Designing a minibinder against bacterial dihydrofolate reductase

Target sequence: MAEPAPRPRPLALIAAVGRGGVIGRSDGHFGLPWHLPEDLAHFKRLTKGHAILMGRRTHEAIGRPLPKRRNIVLTRDPAARFEGCEVAHDLDAALALCADDPLPFVIGGANVYAQALERCTVLYLTEVDREAAGDVRFPAFDREAFQEVERRAGETEGVTFVTLRRRGADGELREG

Starting binder, 63 residues: MLTEEEFKKMSYEELKKLFEKMPPKQREARGNGDNLTREQLFDIVIKYYIFQQYVVDPDYKNQ

Computed backbone of the complex, before any changes:
Amino acid sequence: MAEPAPRPRPLALIAAVGRGGVIGRSDGHFGLPWHLPEDLAHFKRLTKGHAILMGRRTHEAIGRPLPKRRNIVLTRDPAARFEGCEVAHDLDAALALCADDPLPFVIGGANVYAQALERCTVLYLTEVDREAAGDVRFPAFDREAFQEVERRAGETEGVTFVTLRRRGADGELREG
Amino acid sequence: MLTEEEFKKMSYEELKKLFEKMPPKQREARGNGDNLTREQLFDIVIKYYIFQQYVVDPDYKNQ
Repeated sequence: MAEPAPRPRPLALIAAVGRGGVIGRSDGHFGLPWHLPEDLAHFKRLTKGHAILMGRRTHEAIGRPLPKRRNIVLTRDPAARFEGCEVAHDLDAALALCADDPLPFVIGGANVYAQALERCTVLYLTEVDREAAGDVRFPAFDREAFQEVERRAGETEGVTFVTLRRRGADGELREG
Repeated sequence: MLTEEEFKKMSYEELKKLFEKMPPKQREARGNGDNLTREQLFDIVIKYYIFQQYVVDPDYKNQ
């Protein structure tokens, strides 16, 4: 029995994912196990002008609010404050804060990705074909709910930019 | 604006100065981490400053 695809509000997710699904470390080190200027430029180009939704650890890893973007930090700590950022205590509250944004972006980490994935209408995944020391992994998700609409090799060796769109999110996407 | 090649040429002391200029919470994520090897210090510093240059700095030019 095929259920009709839901028509969720546009919501993007952006992530760089290494071999084995690695996206980072839990041991207090800043950021990803790599430094990829091409992927950072890709991230900036896509997210600039939009709300960015992130967990507390991701905000702390970045170290300051990202300019030209509305920074929303998801945390259950009712007393938490982050200079230059708004705070939301669940995903619904975060989405309400940016209701006027045509495409807000979930930028990490793993817990926020896991909470948001079933609502995302587009995934911007950078596949990084590199072995990486890290224990934090991109969450499992139903890849069959998405259609791969773009796959483009980067100029950086081992980097591939992939775009997945949720089936039916734009009023019945064509097969591809 | 610093390239990856320029970071690779930095001395331990130059990397340590950049580390010390990072926000305290970034530095405190290492605990009492002044026992960092050059490789650990380089890894922390390049990832932080490359990210700042490409993503945070409003005057930084991307491709």

The site on the target includes a loop from Gly28 to His35, a helix bearing Pro37, Leu40, Ala41, Phe43 and Lys44, another bearing Arg57, Glu60, Ala61 and Ile62, and a loop from Gly63 to Arg69. Every structure and outcome here is computed, not measured. Substitutions are always in the binder, and each trial is compared with the parent sequence, the best design up to that point.

1. Q: The starting binder has no reliable modelled pose, so its Ile50, in helix 4, has no known partner. What does I50S do? A: It gives a better predicted binder and becomes the parent sequence. Ser50 hydrogen-bonds to the target's His35, which a hydrocarbon side chain cannot do, and this may help settle the pose.

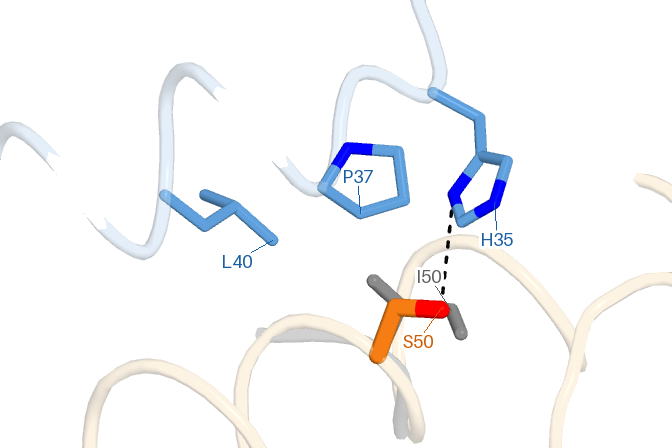
I50S near the target's His35, Pro37 and Leu40, with the old side chain gray, the new one orange and target residues blue. Here and below, any dashes link polar atoms that lie close in one sampled model; only those that persist from model to model count as bonds in the text.

2. Q: The binder's loop residue Pro58 rests against target Lys68 and makes a backbone hydrogen bond to target Lys48. How does P58I fare? A: The modelled interface improves, and the substitution is kept. Ile58 only grazes target Arg64, but binder Gln52 now hydrogen-bonds to that arginine and binder Lys47 meets target His35. Removing the rigid proline may let the binder sit differently.

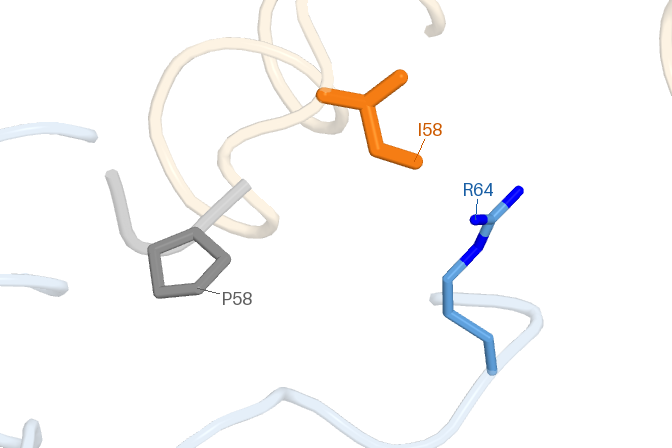
P58I beside the target's Arg64.

3. Q: Binder Arg30, in helix 3, touches target Phe30, hydrogen-bonds to the backbone of target Ala61 and bonds through its own backbone to target His29. Binder Ile46, in helix 4, touches target His35. What follows from R30Y+I46V? A: The variant scores below the parent sequence. Tyr30 lies against His29 and bonds to Phe30's backbone, while Val46 still reaches His35. The Ala61 link goes, as does binder Ala29's hold on Phe30, but neither substitution can be blamed alone.

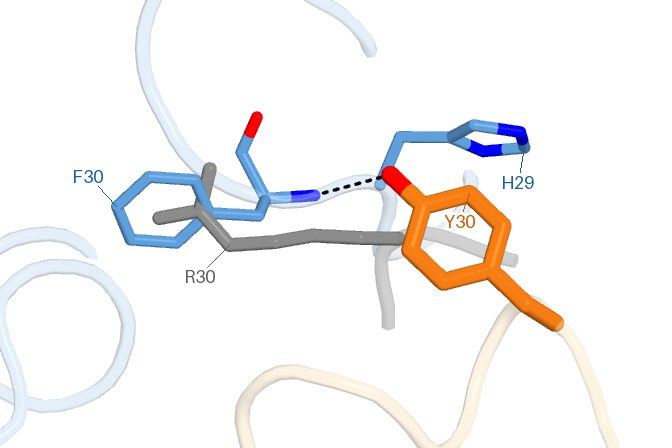
R30Y with the target's His29 and Phe30.

4. Q: Binder Arg30 still links the target's His29, Phe30 and Ala61. What about R30V alone? A: The predicted effect is negative. Val30 touches only His29, being short and without side-chain hydrogen-bond donors. New contacts elsewhere, including binder Lys47 with target Leu32, apparently do not make up for the arginine's links in this parent sequence.

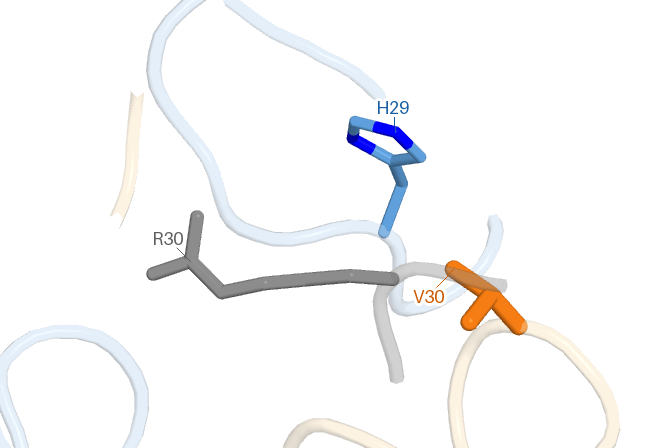
R30V next to the target's His29.

5. Q: Binder Glu4, in helix 1, grazes target His35. In helix 4, Lys47 lies along target Trp34 and His35 and bonds to Leu32's backbone, while Phe51 nestles among target Leu40, Ile62 and Leu66. What does E4D+K47Y+F51M do? A: The modelled interface deteriorates sharply. Asp4 has no steady partner, Tyr47 shifts to target Gly31 and Ala61, and Met51 keeps only Ile62. Loosening both helix 4 anchors is a plausible cause, though their shares are unknown.

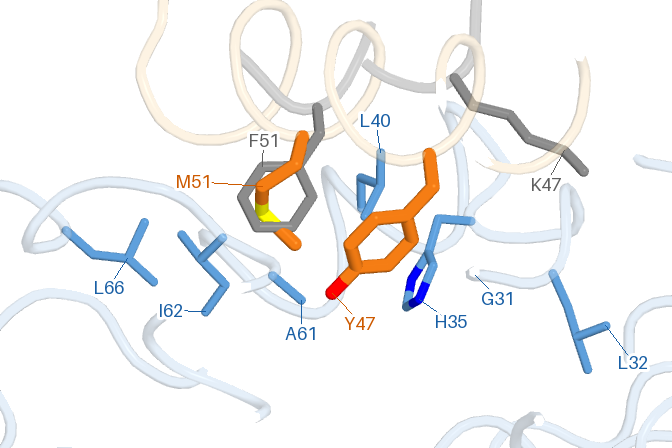
K47Y and F51M among the target's Gly31, Leu32, His35, Leu40, Ala61, Ile62 and Leu66.

6. Q: Binder Ala29 touches target Phe30 and bonds to it backbone to backbone, Lys47 holds the target's Leu32 to His35 stretch, and Tyr54 covers target Pro37 and Leu40, its backbone bonded to Lys44. How does A29W+K47Y+Y54L compare? A: It is a far poorer predicted binder, with no dependable pose. Tyr47 is common to this loss and the previous one, which makes it a suspect, although tryptophan's bulk could also interfere.

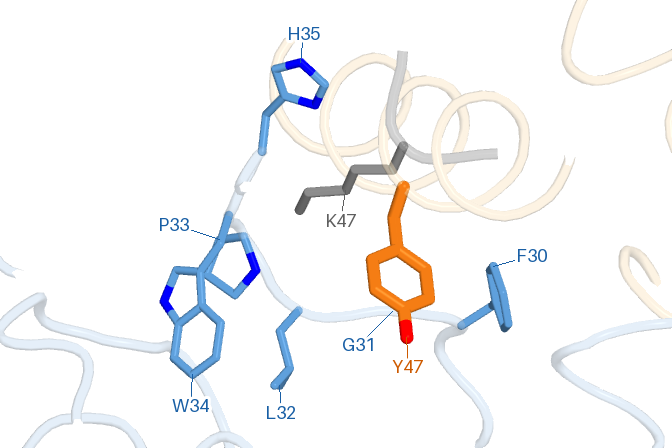
K47Y by target residues Phe30 through His35.

7. Q: Binder Ile46 touches target His35, and Phe51 sits among target Leu40, Ile62 and Leu66. What comes of I46H+F51N? A: The pair is predicted to impair binding severely, and no clear pose emerges. Small, polar asparagine seems ill suited to a hydrocarbon patch, but the histidine may contribute too.

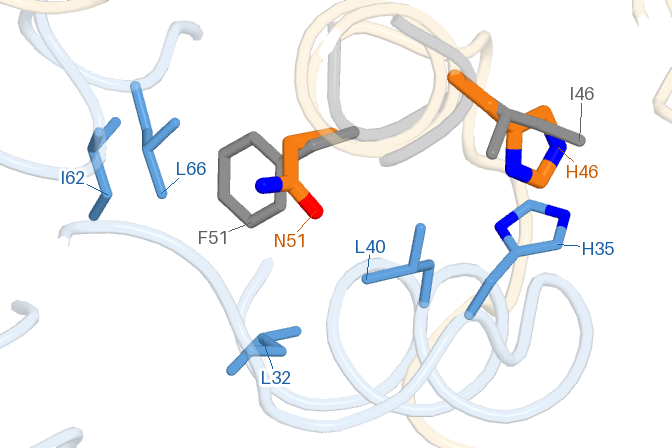
I46H and F51N near the target's Leu32, His35, Leu40, Ile62 and Leu66.

8. Q: Binder Lys47 bonds to target Leu32's backbone and lies along Trp34 and His35. What does K47Q do alone? A: It scores below the parent sequence. Gln47 keeps the hydrogen bond but loses the contact with both rings, despite gains elsewhere such as binder Ser50 bonding to His35. Lysine's longer hydrocarbon stem and its charge probably suit this loop better.

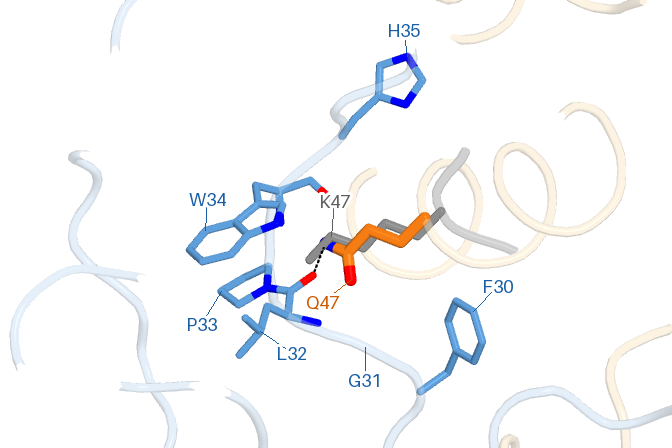
K47Q alongside target residues Phe30 through His35.

9. Q: In helix 4, binder Ile46 meets target His35, and Val56 meets target Arg64 and Pro67. How does I46Q+V56Q turn out? A: The predicted effect is strongly negative, leaving no trustworthy pose. Both substitutions put polar amides where branched hydrocarbons met the target, so lost nonpolar contact at either position could be responsible.

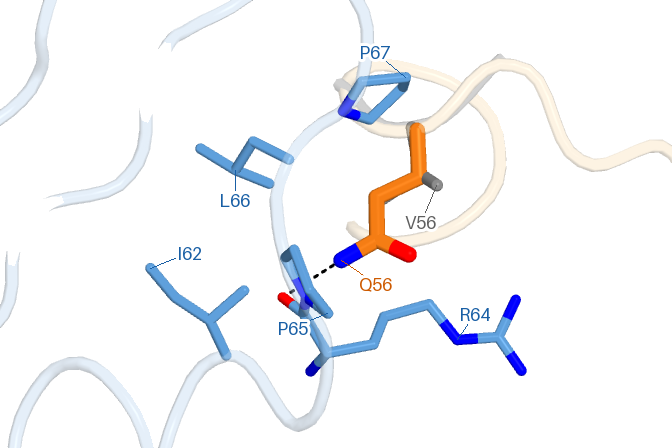
V56Q near the target's Ile62, Arg64, Pro65, Leu66 and Pro67.

10. Q: Binder Glu4 grazes target His35, Arg30 links target His29, Phe30 and Ala61, and Tyr54 covers target Pro37 and Leu40. What does E4D+R30Y+Y54I do? A: The result is a far better predicted binder, and all three are carried forward. Asp4 hydrogen-bonds to His35, Tyr30 rests on His29, and Ile54 adds target Ala41 while keeping tyrosine's contacts. Compact isoleucine may fit that helix more closely, but no variant isolates it. E4D and R30Y each appeared in a losing combination, so a joint loss need not condemn every member.

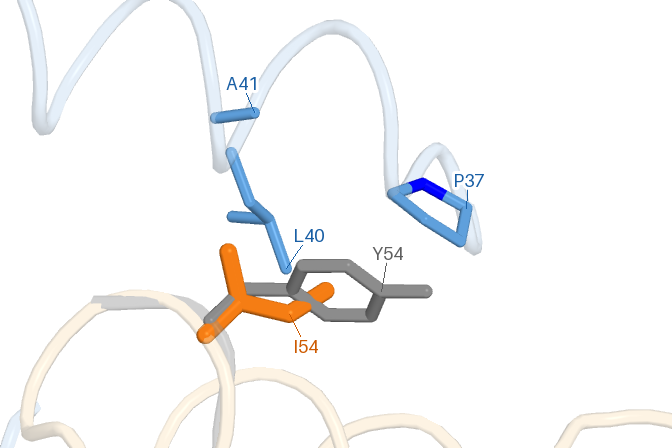
Y54I against the target's Pro37, Leu40 and Ala41.

11. Q: Binder Tyr12, in helix 2, has no steady target contact, while Lys47 holds target Leu32, Trp34 and His35. What is the effect of Y12R+K47Q? A: The variant scores far below the parent sequence and has no reliable pose. K47Q was already unfavorable alone. Y12R might also disturb the binder's own fold, which target contacts cannot reveal.

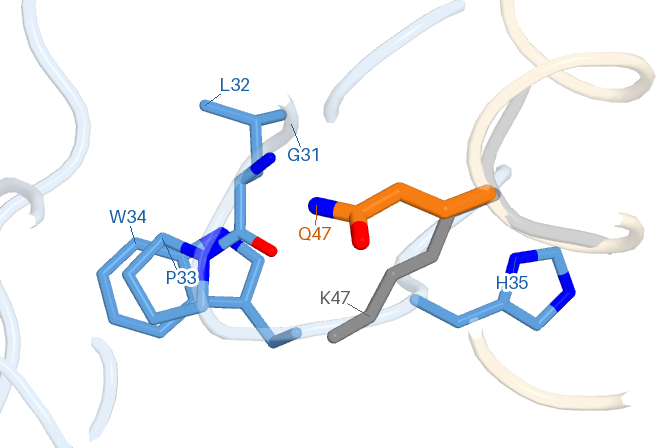
K47Q near target residues Gly31 through His35.

12. Q: Binder Lys47 holds the loop around target Trp34, Phe51 meets target Leu40, Ile62 and Leu66, and Tyr60, in a loop, skims target Arg64. What about K47M+F51E+Y60Q? A: The modelled interface deteriorates greatly, with no settled pose. Methionine cannot make lysine's side-chain hydrogen bond, and glutamate would bring charge into a nonpolar patch. Either could account for the loss.

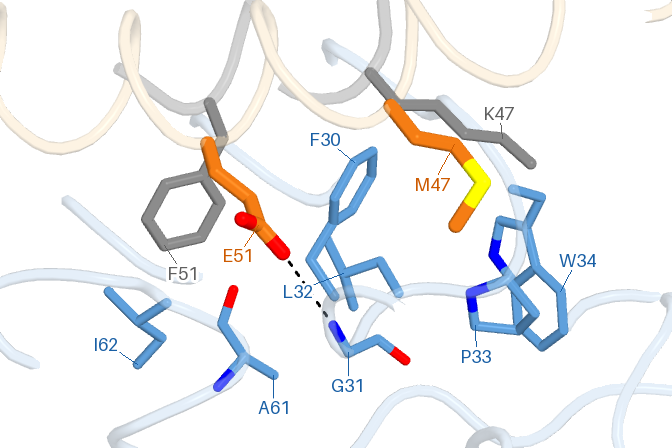
K47M and F51E with the target's Phe30 through Trp34, Ala61 and Ile62.

13. Q: Binder Gln26, in helix 3, bonds to the backbone of target Glu60, and Lys47 to that of target Leu32. How does Q26L+K47Q fare? A: It is a much poorer predicted binder. Leu26 trades its hydrogen bond for contact with target Phe30, while Gln47 merely brushes the loop. Given the earlier K47Q results, losing lysine is the likelier cause.

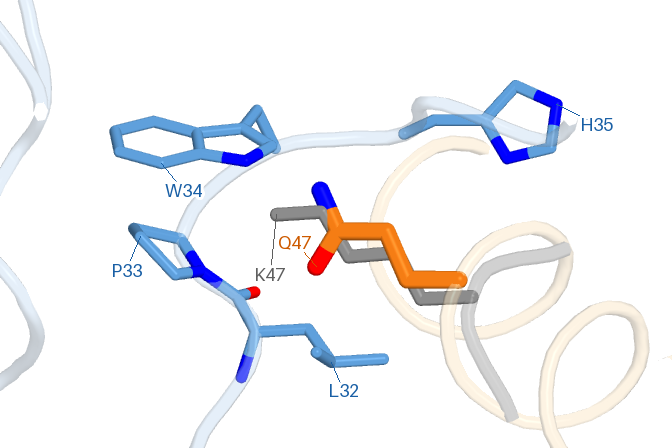
K47Q beside the target's Leu32, Pro33, Trp34 and His35.

14. Q: Binder Asn35 sits in a loop with no steady target partner. What does N35K do? A: Predicted binding is essentially unchanged, and the parent sequence stays. Lys35 finds no partner either, which probably explains the indifference, although binder Gln52 loses its bond to target Ile62's backbone.

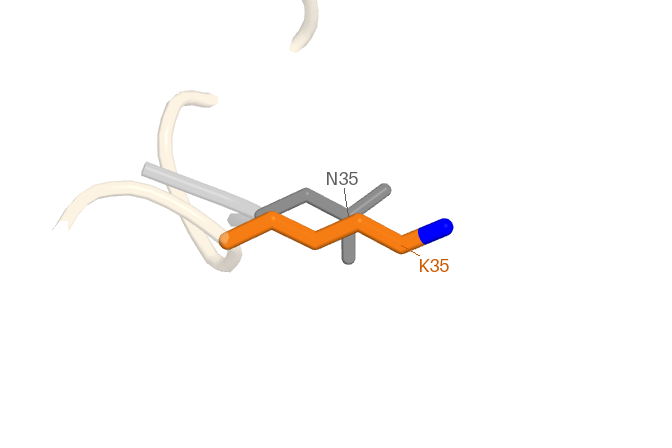
N35K, with no target residue close enough to be drawn.

15. Q: In helix 3, binder Lys25 touches target Glu60, and Gln26 bonds to Glu60's backbone. What comes of K25I+Q26L? A: The pair is predicted to improve binding and enters the parent sequence. Ile25 reaches target Phe30, Arg57, Glu60 and Ala61, while Leu26 meets Phe30 and Ala61. Binder Tyr48 also gains a bond to target Ile62's backbone. Together the new side chains appear to cover a nonpolar surface that the polar ones left underused.

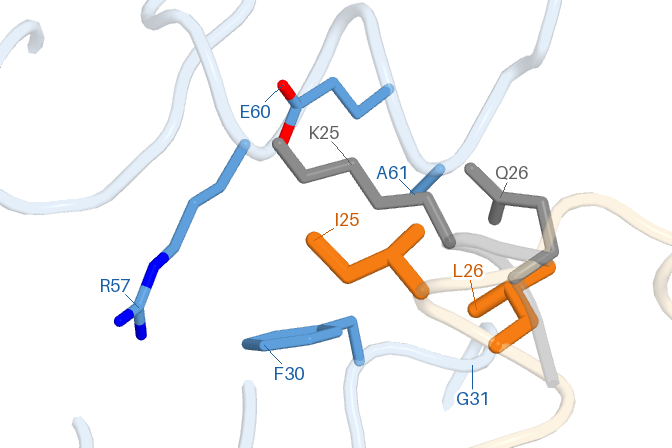
K25I and Q26L among the target's Phe30, Gly31, Arg57, Glu60 and Ala61.

16. Q: Binder Leu26 touches target Phe30 and Ala61, and Ile54 touches target Pro37, Leu40 and Ala41. How does L26E+I54E compare? A: The predicted effect is strongly negative. Glu26 meets target His29 and Ala61 and bonds to Phe30's backbone, while Glu54 loses Pro37. Placing carboxylates against largely nonpolar surfaces is probably costly at one or both positions.

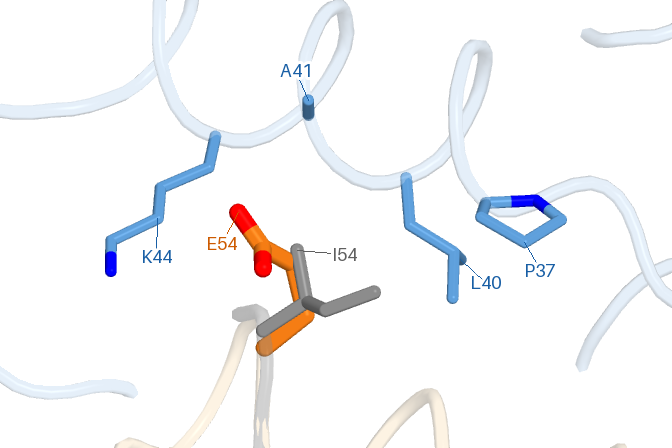
I54E near the target's Pro37, Leu40, Ala41 and Lys44.

17. Q: Binder Ile25 spans target Phe30, Arg57, Glu60 and Ala61, and Gln52, in helix 4, hydrogen-bonds to target Arg64 and Ile62's backbone. What does I25K+Q52L do? A: It scores far below the parent sequence. Lys25 keeps only Glu60, and Leu52 touches Arg64 without hydrogen bonding. Binder Lys47 also swaps its bond from target Pro33's backbone to Phe30's. Both lost nonpolar coverage and lost polar links probably matter.

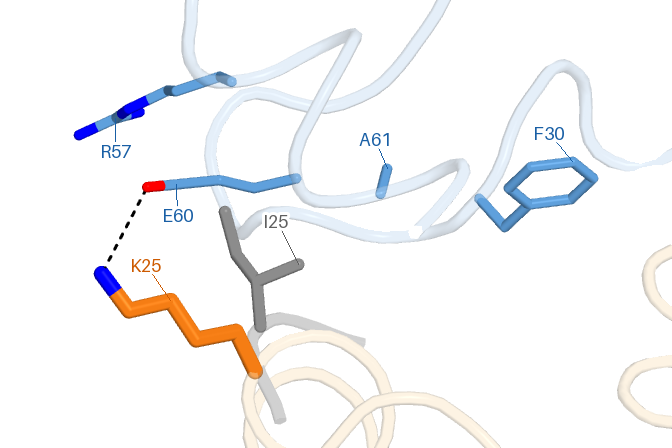
I25K with the target's Phe30, Arg57, Glu60 and Ala61.

18. Q: Binder Lys47 now lies against target Leu32, Trp34 and His35 and bonds to Pro33's backbone. What is the effect of K47I? A: The modelled interface deteriorates. Ile47 keeps those neighbors but cannot make the hydrogen bond, and binder Ile54 loses target Ala41. Glutamine kept a bond without the ring contacts in trial 8, so this position seems to need both.

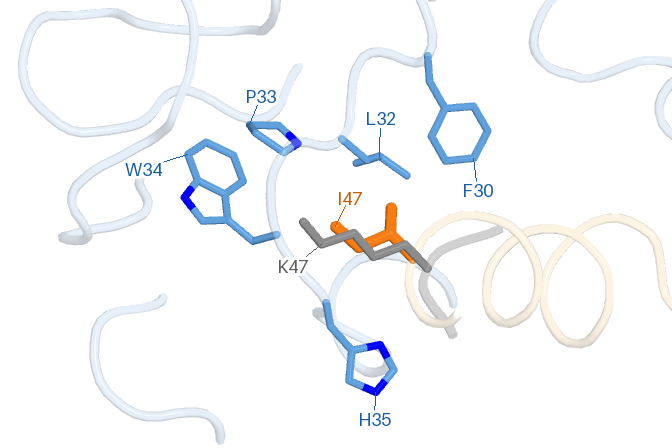
K47I beside the target's Phe30 and Leu32 through His35.

19. Q: Binder Ile25 covers target Phe30, Arg57, Glu60 and Ala61, while Ala29 touches target His29 and bonds to it through its own backbone. How does I25R+A29L fare? A: It is a poorer predicted binder. Arg25 forms a salt bridge with Glu60 but gives up its other partners, and Leu29 touches target Gly28 and His29 without the backbone bond. The salt bridge may be worth less than isoleucine's coverage, though A29L could share the blame.

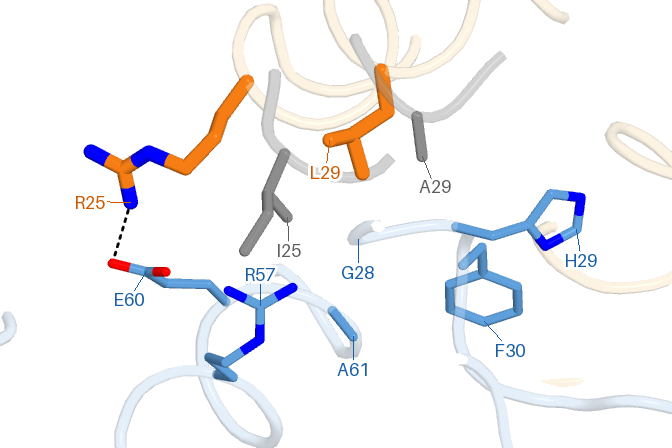
I25R and A29L near the target's Gly28, His29, Phe30, Arg57, Glu60 and Ala61.

The best design overall comes from trial 15 and carries E4D+K25I+Q26L+R30Y+I50S+Y54I+P58I. It is a far better predicted binder than the starting sequence, and its interface is modelled with confidence.

Final binder: MLTDEEFKKMSYEELKKLFEKMPPILREAYGNGDNLTREQLFDIVIKYYSFQQIVVDIDYKNQ

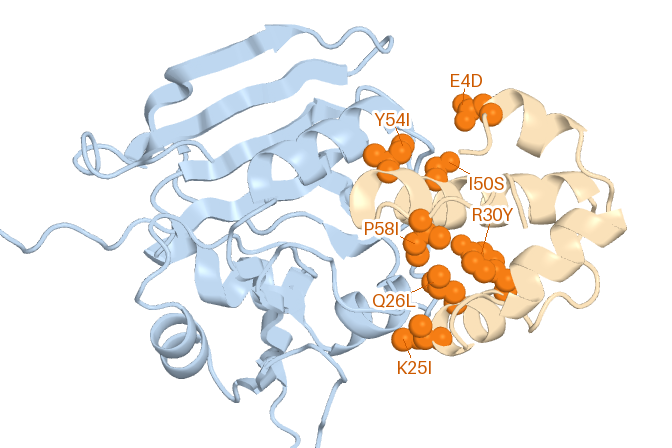
The whole final complex, with the target pale blue, the binder pale orange and side chains that differ from the start as orange spheres.

What this target wants, according to the predictions, is a largely nonpolar helix 4 face with well-placed hydrogen bonds. They favor lysine at binder position 47, its stem against target Leu32, Trp34 and His35 and its tip available to the loop's backbone. They also favor aromatic Phe51 among target Leu32, Leu40, Ile62 and Leu66, and polar Gln52 bonding to target Ile62 and Arg64. Branched hydrocarbons complete the face: binder Ile46 at target His35, Ile54 at target Pro37, Leu40 and Ala41, and Val56 at target Arg64 and Pro67.

On helix 3, the predictions favor nonpolar Ile25 and Leu26 over target Phe30 and Ala61, with Ala29 and Tyr30 beside target His29. Binder Asp4 adds a hydrogen bond to target His35. Serine at 50 and isoleucine at 58 each helped alone, although Ser50 has no steady target contact in the final model. Binder Val55, against target Leu40, Phe43 and Leu66, and Asp57, salt-bridged to target Lys44, also take part but were never varied.

The predictions argue against replacing Lys47, putting polar or charged side chains at binder positions 25, 26, 46, 51 or 56, putting glutamate at 54, or removing Gln52's hydrogen bonds. Only the Lys47 warning rests on single substitutions; the others are inferred from combinations.